Mutating a nanobody against a bacterial DUF4160 protein

The target is a bacterial DUF4160 domain-containing protein: MSPTIFRERGYRFFFFSREESRSHVHVYCGSGEAKFWLEPEIELAKNYHLSRTQLKEIEGIIEAHYHELKSAWQRHFGS

The starting nanobody, numbered sequentially like the target, is: QVQLQESGGGLVQPGGSLRLSCIASGRISDIIVLGWFRQVPGKERTFVSGISLRYDTIYYVNSVKGRFTISRDRAKNTVYLQMNSLKPEDTAVYYCAATLYQKMKTYWGQGTQVTVSS

Modelled complex:
């Protein structure tokens, strides 16, 4: 089971796997899911059923929590 | 380069209030996030609150919701953190943070001590 990093506004943010070396975060809610790259900048990687409005909301959450997300990635995968 | 200067920390009793300020200067046109983090000795800095300037949205860690309010004065390039109903567990060094879109570069202030004890 992939651990939750945090929840915000009904979205669950978690890491899925380290099959890719590029930092990323997965986002889930009841209506769908998405994957965002964290490096070199925040970039949508995949979207399943999330609206444009939801994706903008998620980007705002990711950028506000950016330092926290990068630190959590390093703790989870860096050892 | 961005410079950040915090002020407003101090010693207060439980239940008290403080207002932190952070003035941003330098190359500030590319800042996309302004926010506050805090750090207890021996632990990592943790997110407290932030404003996404691109989306004009505000976020808080759950433990401070309803007690802390983040705001900004665009004309003065200043971000504030109003901290009400302070608890001993809010004791920490509080850091202002500014993140630029380019490579998500984050700049930090020097920190201001907040101590909540009777």
């Amino acid at each position: 089971m992939s651990p939750t990093i945090f929840r915000e506004r009904g979205y669950r943010f978690f890491f899925f796997s380290r099959e890719e070396s590029r930092s990323h975060v997965h986002v889930y809610c009841g209506s769908g899911e998405a994957k965002f790259w964290l490096e070199p900048e925040i970039e949508l990687a995949k979207n399943y059923h999330l609206s444009r409005t939801q994706l903008k909301e998620i980007e705002g959450i990711i950028e506000a929590h950016y330092h926290e997300l990068k630190s959590a990635w390093q703790r989870h995968f860096g050892s | 380069q961005v410079q950040l200067q915090e002020s407003g920390g101090g010693l207060v009793q439980p239940g008290g209030s403080l207002r932190l300020s952070c003035i941003a200067s330098g190359r500030i046109s590319d800042i996309i996030v302004l926010g506050w983090f805090r750090q207890v000795p021996g632990k990592e800095r943790t997110f407290v609150s932030g404003i996404s300037l691109r989306y004009d949205t505000i976020y808080y860690v759950n433990s401070v919701k309803g007690r802390f309010t983040i705001s900004r004065d665009r004309a003065k390039n200043t971000v504030y953190l109003q901290m009400n109903s302070l608890k001993p567990e809010d004791t920490a060094v509080y850091y202002c943070a500014a993140t630029l879109y380019q490579k998500m570069k984050t700049y930090w202030g020097q920190g201001t001590q907040v101590t909540v004890s009777s």

Every structure and every change in binding described here is computed, not measured.

Assume R54V, Y59R and Y101T are introduced together. The binder's Arg54 forms salt bridges with target Glu59 and Glu63, its Tyr59 lies against Glu8, Arg9, Gly60, Ile61 and Ala64, and its Tyr101 meets Glu41. Is binding predicted to drop? Yes, steeply, and no reliable complex emerges. Valine cannot form those salt bridges, but the three mutations cannot be judged separately.

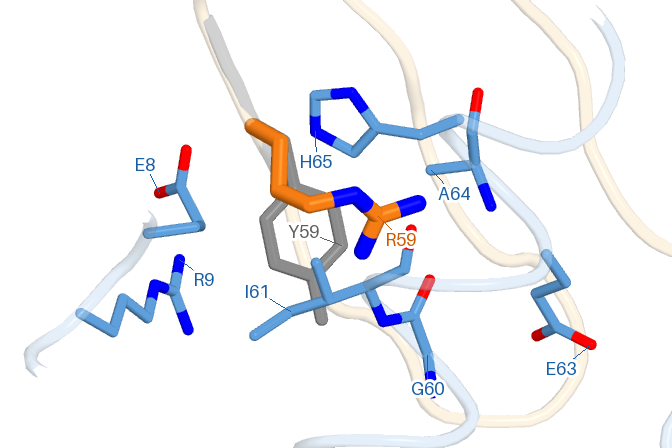
Y59R overlaid on the earlier pose near target Glu8, Arg9 and Ala64, with the old side chain gray, the new one orange and target residues blue. Dashes in these pictures mark polar contacts in a single prediction; the discussion ignores those that don't recur across predictions.

Lys103, in the binder's CDR3 loop, makes a backbone hydrogen bond to target Glu41. Is K103S positive, negative or null for predicted affinity? Strongly negative, the prediction says, with the binder's placement uncertain. Serine has the same backbone, so the cause may be lost positive charge or an altered loop shape.

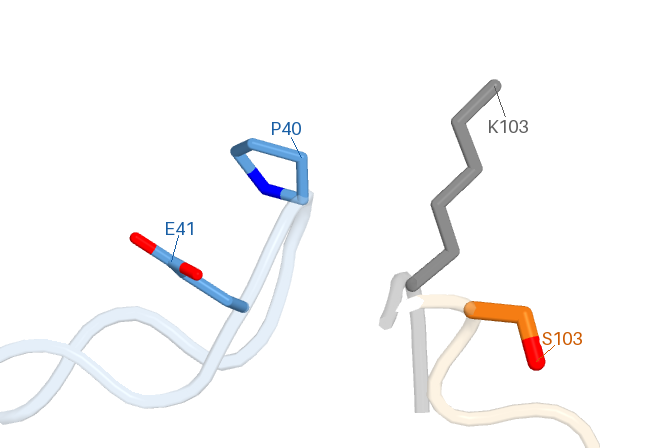
K103S beside target Pro40 and Glu41.

Ile32, in CDR1, only grazes target Glu63. How would I32F change the interaction? It is predicted to weaken it. The ring reaches target Ile42, Glu63 and Tyr66, but the binder shifts, gaining contacts through Thr57 while losing some through Val33, Phe47 and Ile58. A rigid ring may fit only by displacing its neighbours.

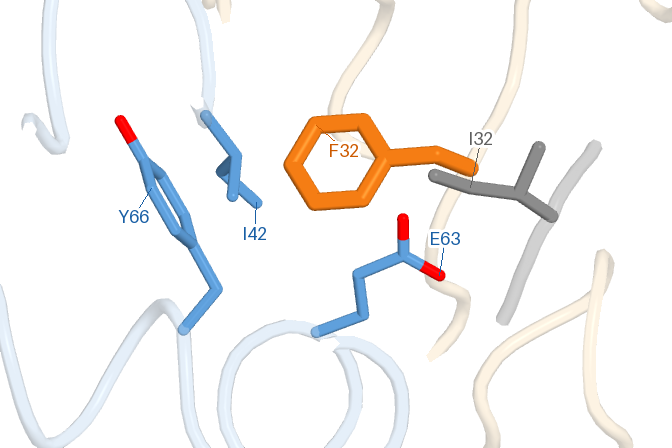
I32F with target Ile42, Glu63 and Tyr66.

Return to CDR2, where Tyr59 spans the target's Glu8–Arg9 segment and helical Gly60, Ile61 and Ala64. Is Y59K expected to bind less well than the parent sequence, our best so far? No, better binding is predicted. Lysine forms a salt bridge with target Glu8 and rests against Ala64 and His65, while binder Thr57 and Tyr101 gain contacts and a few others lapse. The charge pairing plausibly helps, and Y59K is carried forward.

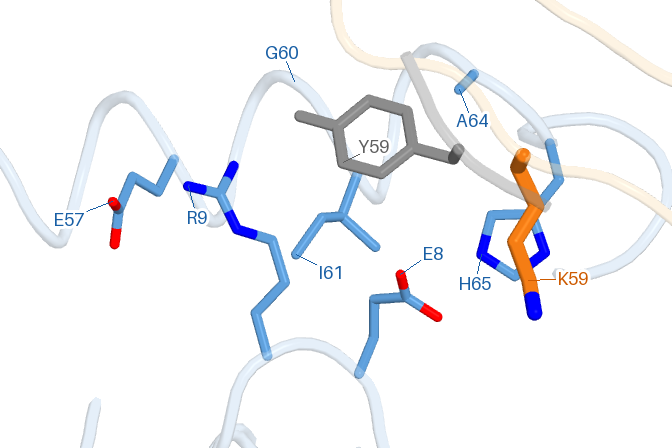
Y59K with target Glu8, Arg9, Ala64 and His65.

Met104, in CDR3, nestles against target Glu41, Ile42 and Tyr66. Is the M104L candidate modelled as a stronger binder? No, it is predicted to be far weaker, without a dependable pose. Both residues are hydrophobic, so perhaps branched leucine fits poorly among this parent's surrounding side chains.

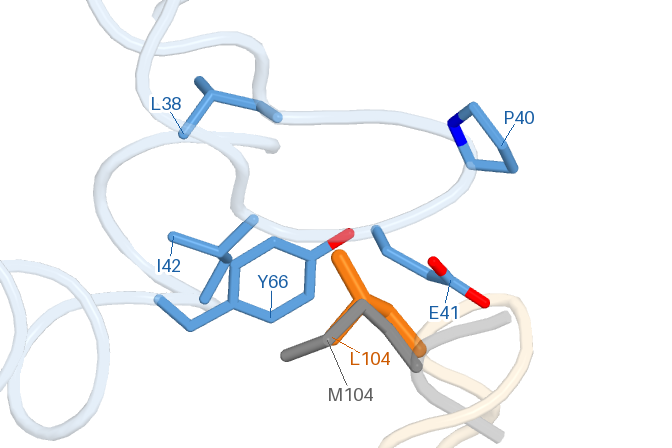
M104L with target Glu41, Ile42 and Tyr66.

Nearby, the binder's Gln102 just brushes target Glu41. Is Q102R expected to keep, gain or lose binding? It is predicted to lose a great deal, and the model cannot place it securely. Arginine beside glutamate sounds attractive, and the contacts do not explain this result.

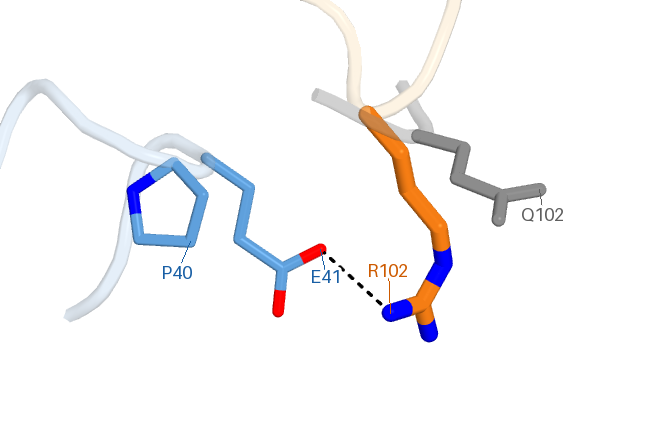
Q102R near target Pro40 and Glu41.

Now assume I32T, I58E and T99S together. Binder Ile32 contacts target Glu63, while Ile58 and Thr99 skim Ala64 and His67, respectively. Is binding predicted to drop? Yes, sharply, leaving no trustworthy complex. Each mutation removes hydrophobic surface, and one adds negative charge near an acidic site, but any of them could be responsible.

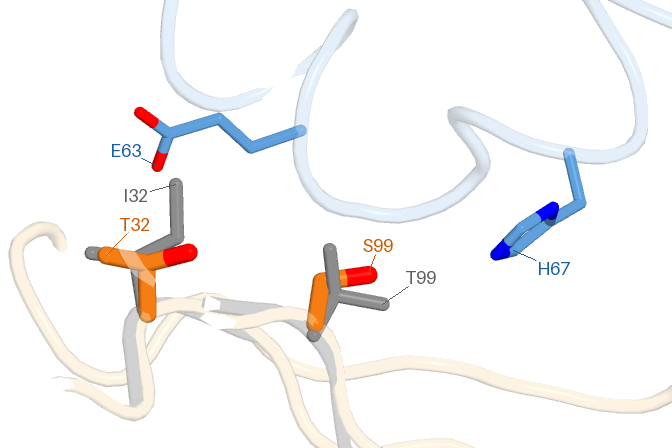
T99S and I32T overlaid on the earlier pose, with target Glu63 and His67.

Ser52, in CDR2, sits against target Gly60 and hydrogen-bonds to Glu63. How should we rate S52A for predicted affinity? Very negative, most likely, since no settled pose is predicted. Alanine lacks only the hydroxyl, which suggests that this hydrogen bond matters.

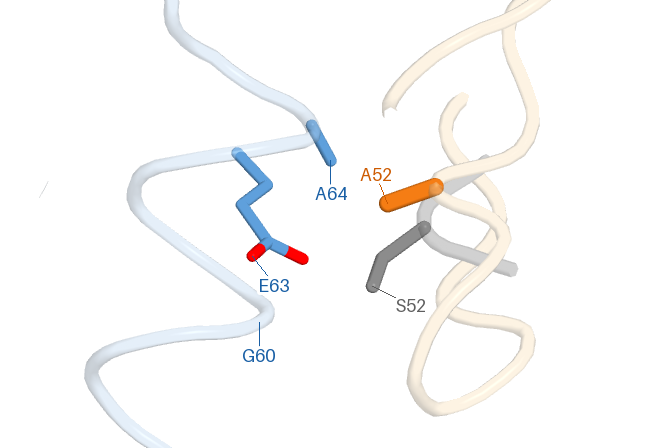
S52A with target Gly60, Glu63 and Ala64.

Val33, in CDR1, leans on target Glu63. What would V33R do to the interaction? It would weaken it greatly in the prediction, with the docking left unresolved. Despite the nearby acid, a long, charged side chain probably cannot be accommodated so close to the helix.

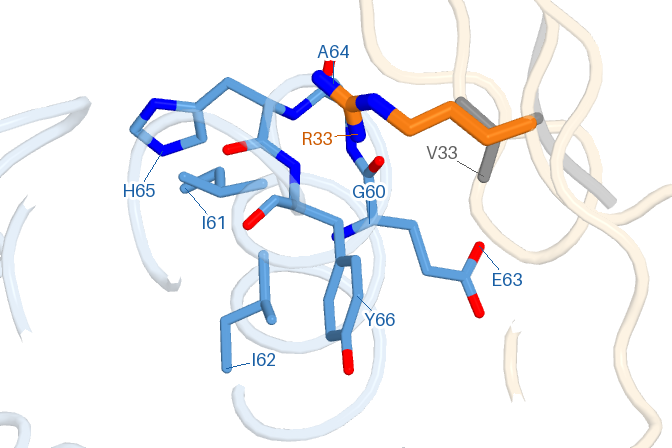
V33R overlaid on the earlier pose, with target Glu63, Ala64 and Tyr66.

The binder's Tyr55 covers target Lys56, Glu59, Gly60 and Glu63, and hydrogen-bonds to Glu59. Is Y55D expected to bind less well than the parent sequence? Yes, much weaker binding is predicted, with no credible arrangement of the pair. Aspartate gives up a broad ring and brings negative charge toward two glutamates, both plausible costs.

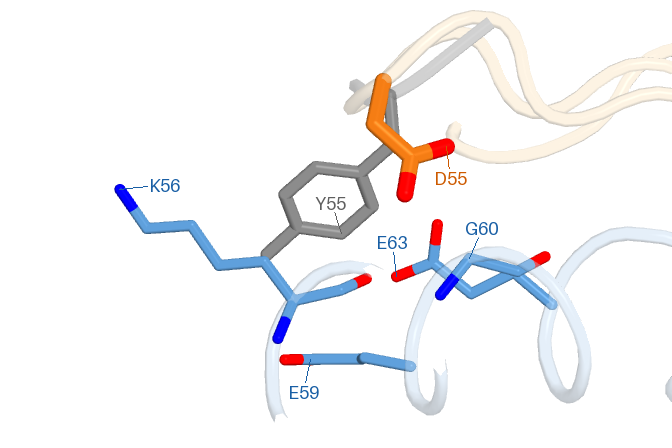
Y55D overlaid on the earlier pose, with target Lys56, Glu59, Gly60 and Glu63.

Consider R54K, K59Y and Y101R together. Binder Arg54 pairs with target Glu59 and Glu63, Lys59 pairs with Glu8, and Tyr101 touches Glu41 and hydrogen-bonds to the Ile42 backbone. Is this candidate computed to be stronger than the parent sequence? No, it is predicted to be far weaker and has no reliable pose. Lysine may not reproduce arginine's reach across two acids, though the other mutations confound that reading.

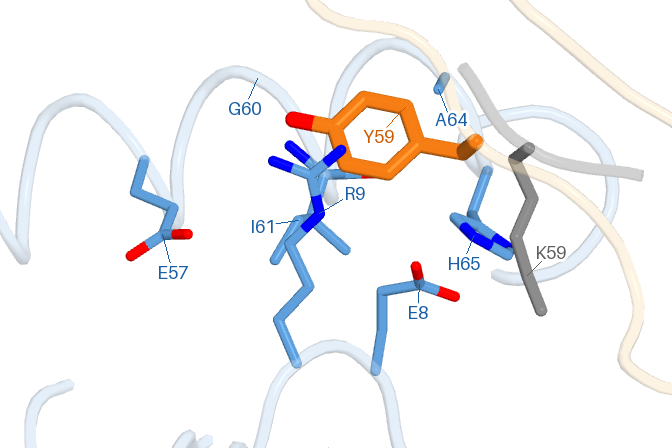
K59Y with target Glu8, Arg9, Ala64 and His65.

Take I32M, K59Y and M104L. Binder Ile32 meets target Glu63, Lys59 contacts Glu8, Ala64 and His65, and Met104 contacts Glu41, Ile42 and Tyr66. Is this candidate expected to keep, gain or lose binding? It is predicted to gain. Met32 extends to target Ile42 and Tyr66, and Leu104 adds Pro40. Tyr59 trades the salt bridge for contact and a hydrogen bond with target Glu68. Binder Phe47, Thr57 and Thr99 gain contacts, while Tyr101 and Thr106 lose hydrogen bonds. Since M104L alone fared badly, Met32 and Leu104 may complement each other around the same hydrophobic patch, although no single mutation can claim the credit. All three are carried forward.

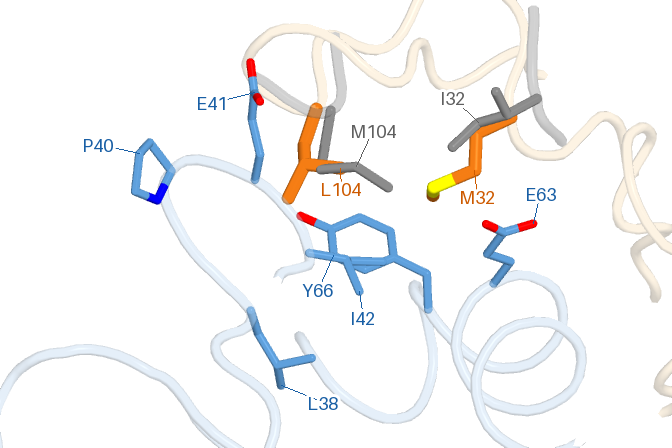
M104L and I32M with target Pro40, Ile42, Glu63 and Tyr66.

In this new parent sequence, Gln102 still scarcely reaches target Glu41. Assume Q102R again: is binding predicted to drop? Yes, plainly. Arginine makes only the same marginal contact with Glu41, so its charge appears to buy nothing, and the loss itself remains unexplained.

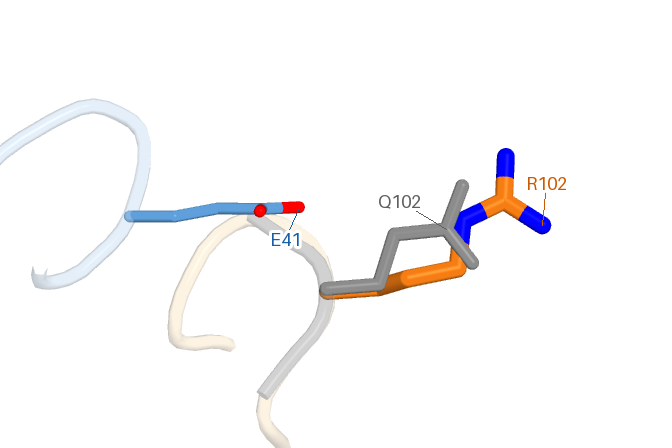
Q102R beside target Glu41.

The binder's Met32 now rests against target Ile42, Glu63 and Tyr66. Is M32W positive, negative or null for computed affinity? Heavily negative, by prediction, with no convincing complex. Together with the phenylalanine result, this suggests a space that accepts a flexible chain better than a bulky ring.

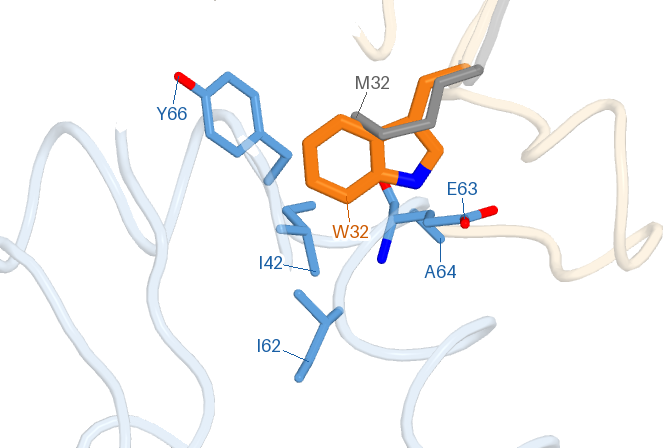
M32W overlaid on the earlier pose, with target Ile42, Glu63 and Tyr66.

Next door, binder Val33 still contacts target Glu63. How would V33L change the interaction? It is predicted to strengthen it. Leucine lies against target Ala64 instead, while a few CDR3 contacts disappear, including the backbone bond from Lys103 to target Glu41. A modestly longer hydrocarbon may suit alanine's nonpolar surface, where arginine did not. V33L is carried forward.

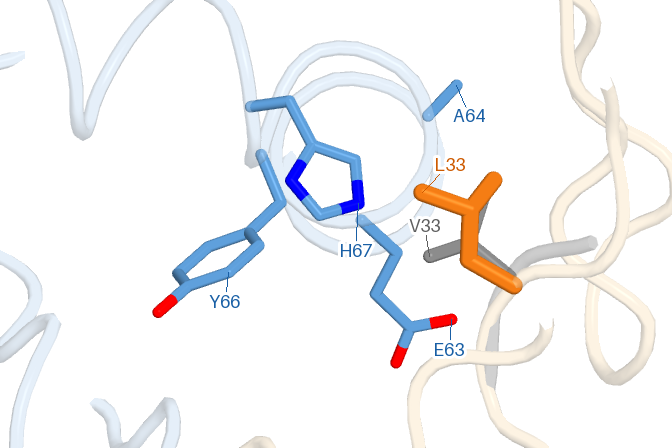
V33L with target Glu63, Ala64, Tyr66 and His67.

Consider Y55K, Y101R and T106G. Binder Tyr55 still covers the target helix from Lys56 to Glu63, Tyr101 grazes Glu41 and Glu63, and Thr106 grazes His67. Is this candidate expected to bind less well than the parent sequence? Yes, far poorer binding is predicted, and the placement is unreliable. Losing the Tyr55 ring would fit the aspartate result, but the CDR3 mutations may also contribute.

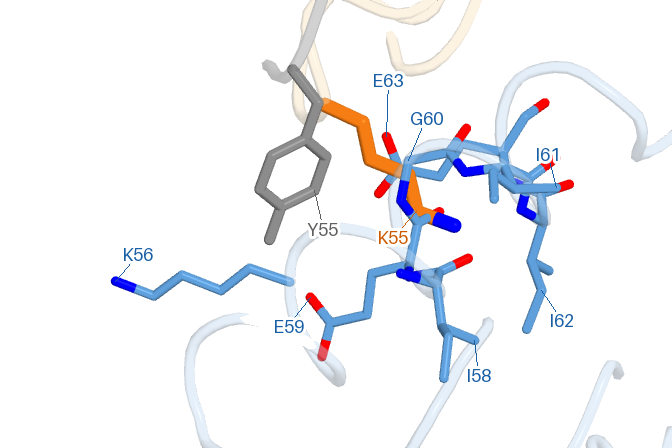
Y55K overlaid on the earlier pose, with target Lys56, Glu59, Gly60 and Glu63.

The best design carries I32M, V33L and M104L, with position 59 back to tyrosine. It has a confidently modelled interface and is predicted to bind far better than the start: QVQLQESGGGLVQPGGSLRLSCIASGRISDIMLLGWFRQVPGKERTFVSGISLRYDTIYYVNSVKGRFTISRDRAKNTVYLQMNSLKPEDTAVYYCAATLYQKLKTYWGQGTQVTVSS

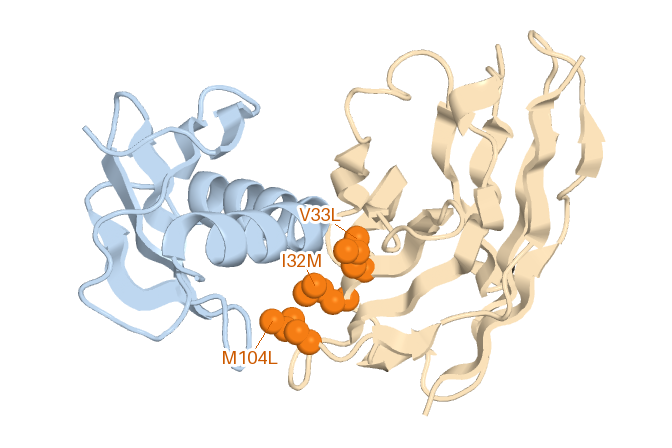
The final complex, with the target pale blue, the binder pale orange and the side chains that differ from the start as orange spheres.

So what does this target want? The predictions favor a binder that meets the helical Glu59 and Glu63 with Arg54's positive charge, Ser52's hydroxyl and Tyr55's ring and hydroxyl, although Arg54 was never changed alone. They favor aliphatic side chains nearby: Leu33 against target Ala64, and Met32 together with Leu104 against Ile42 and Tyr66. Binder position 59 can use lysine toward target Glu8 or, in the final setting, tyrosine along Ala64, His65 and Glu68. Binder Thr57 lines the helix, while Phe37, Phe47 and Thr99 meet target His67.

The predictions disfavor aromatic rings at binder position 32, leucine at 104 without its accompanying mutations, and stripping Ser52, Tyr55 or Lys103 of their chemistry. They also disfavor arginine at 33 or 102: even on this acidic surface, added positive charge seems to help only where it can reach a partner and fit.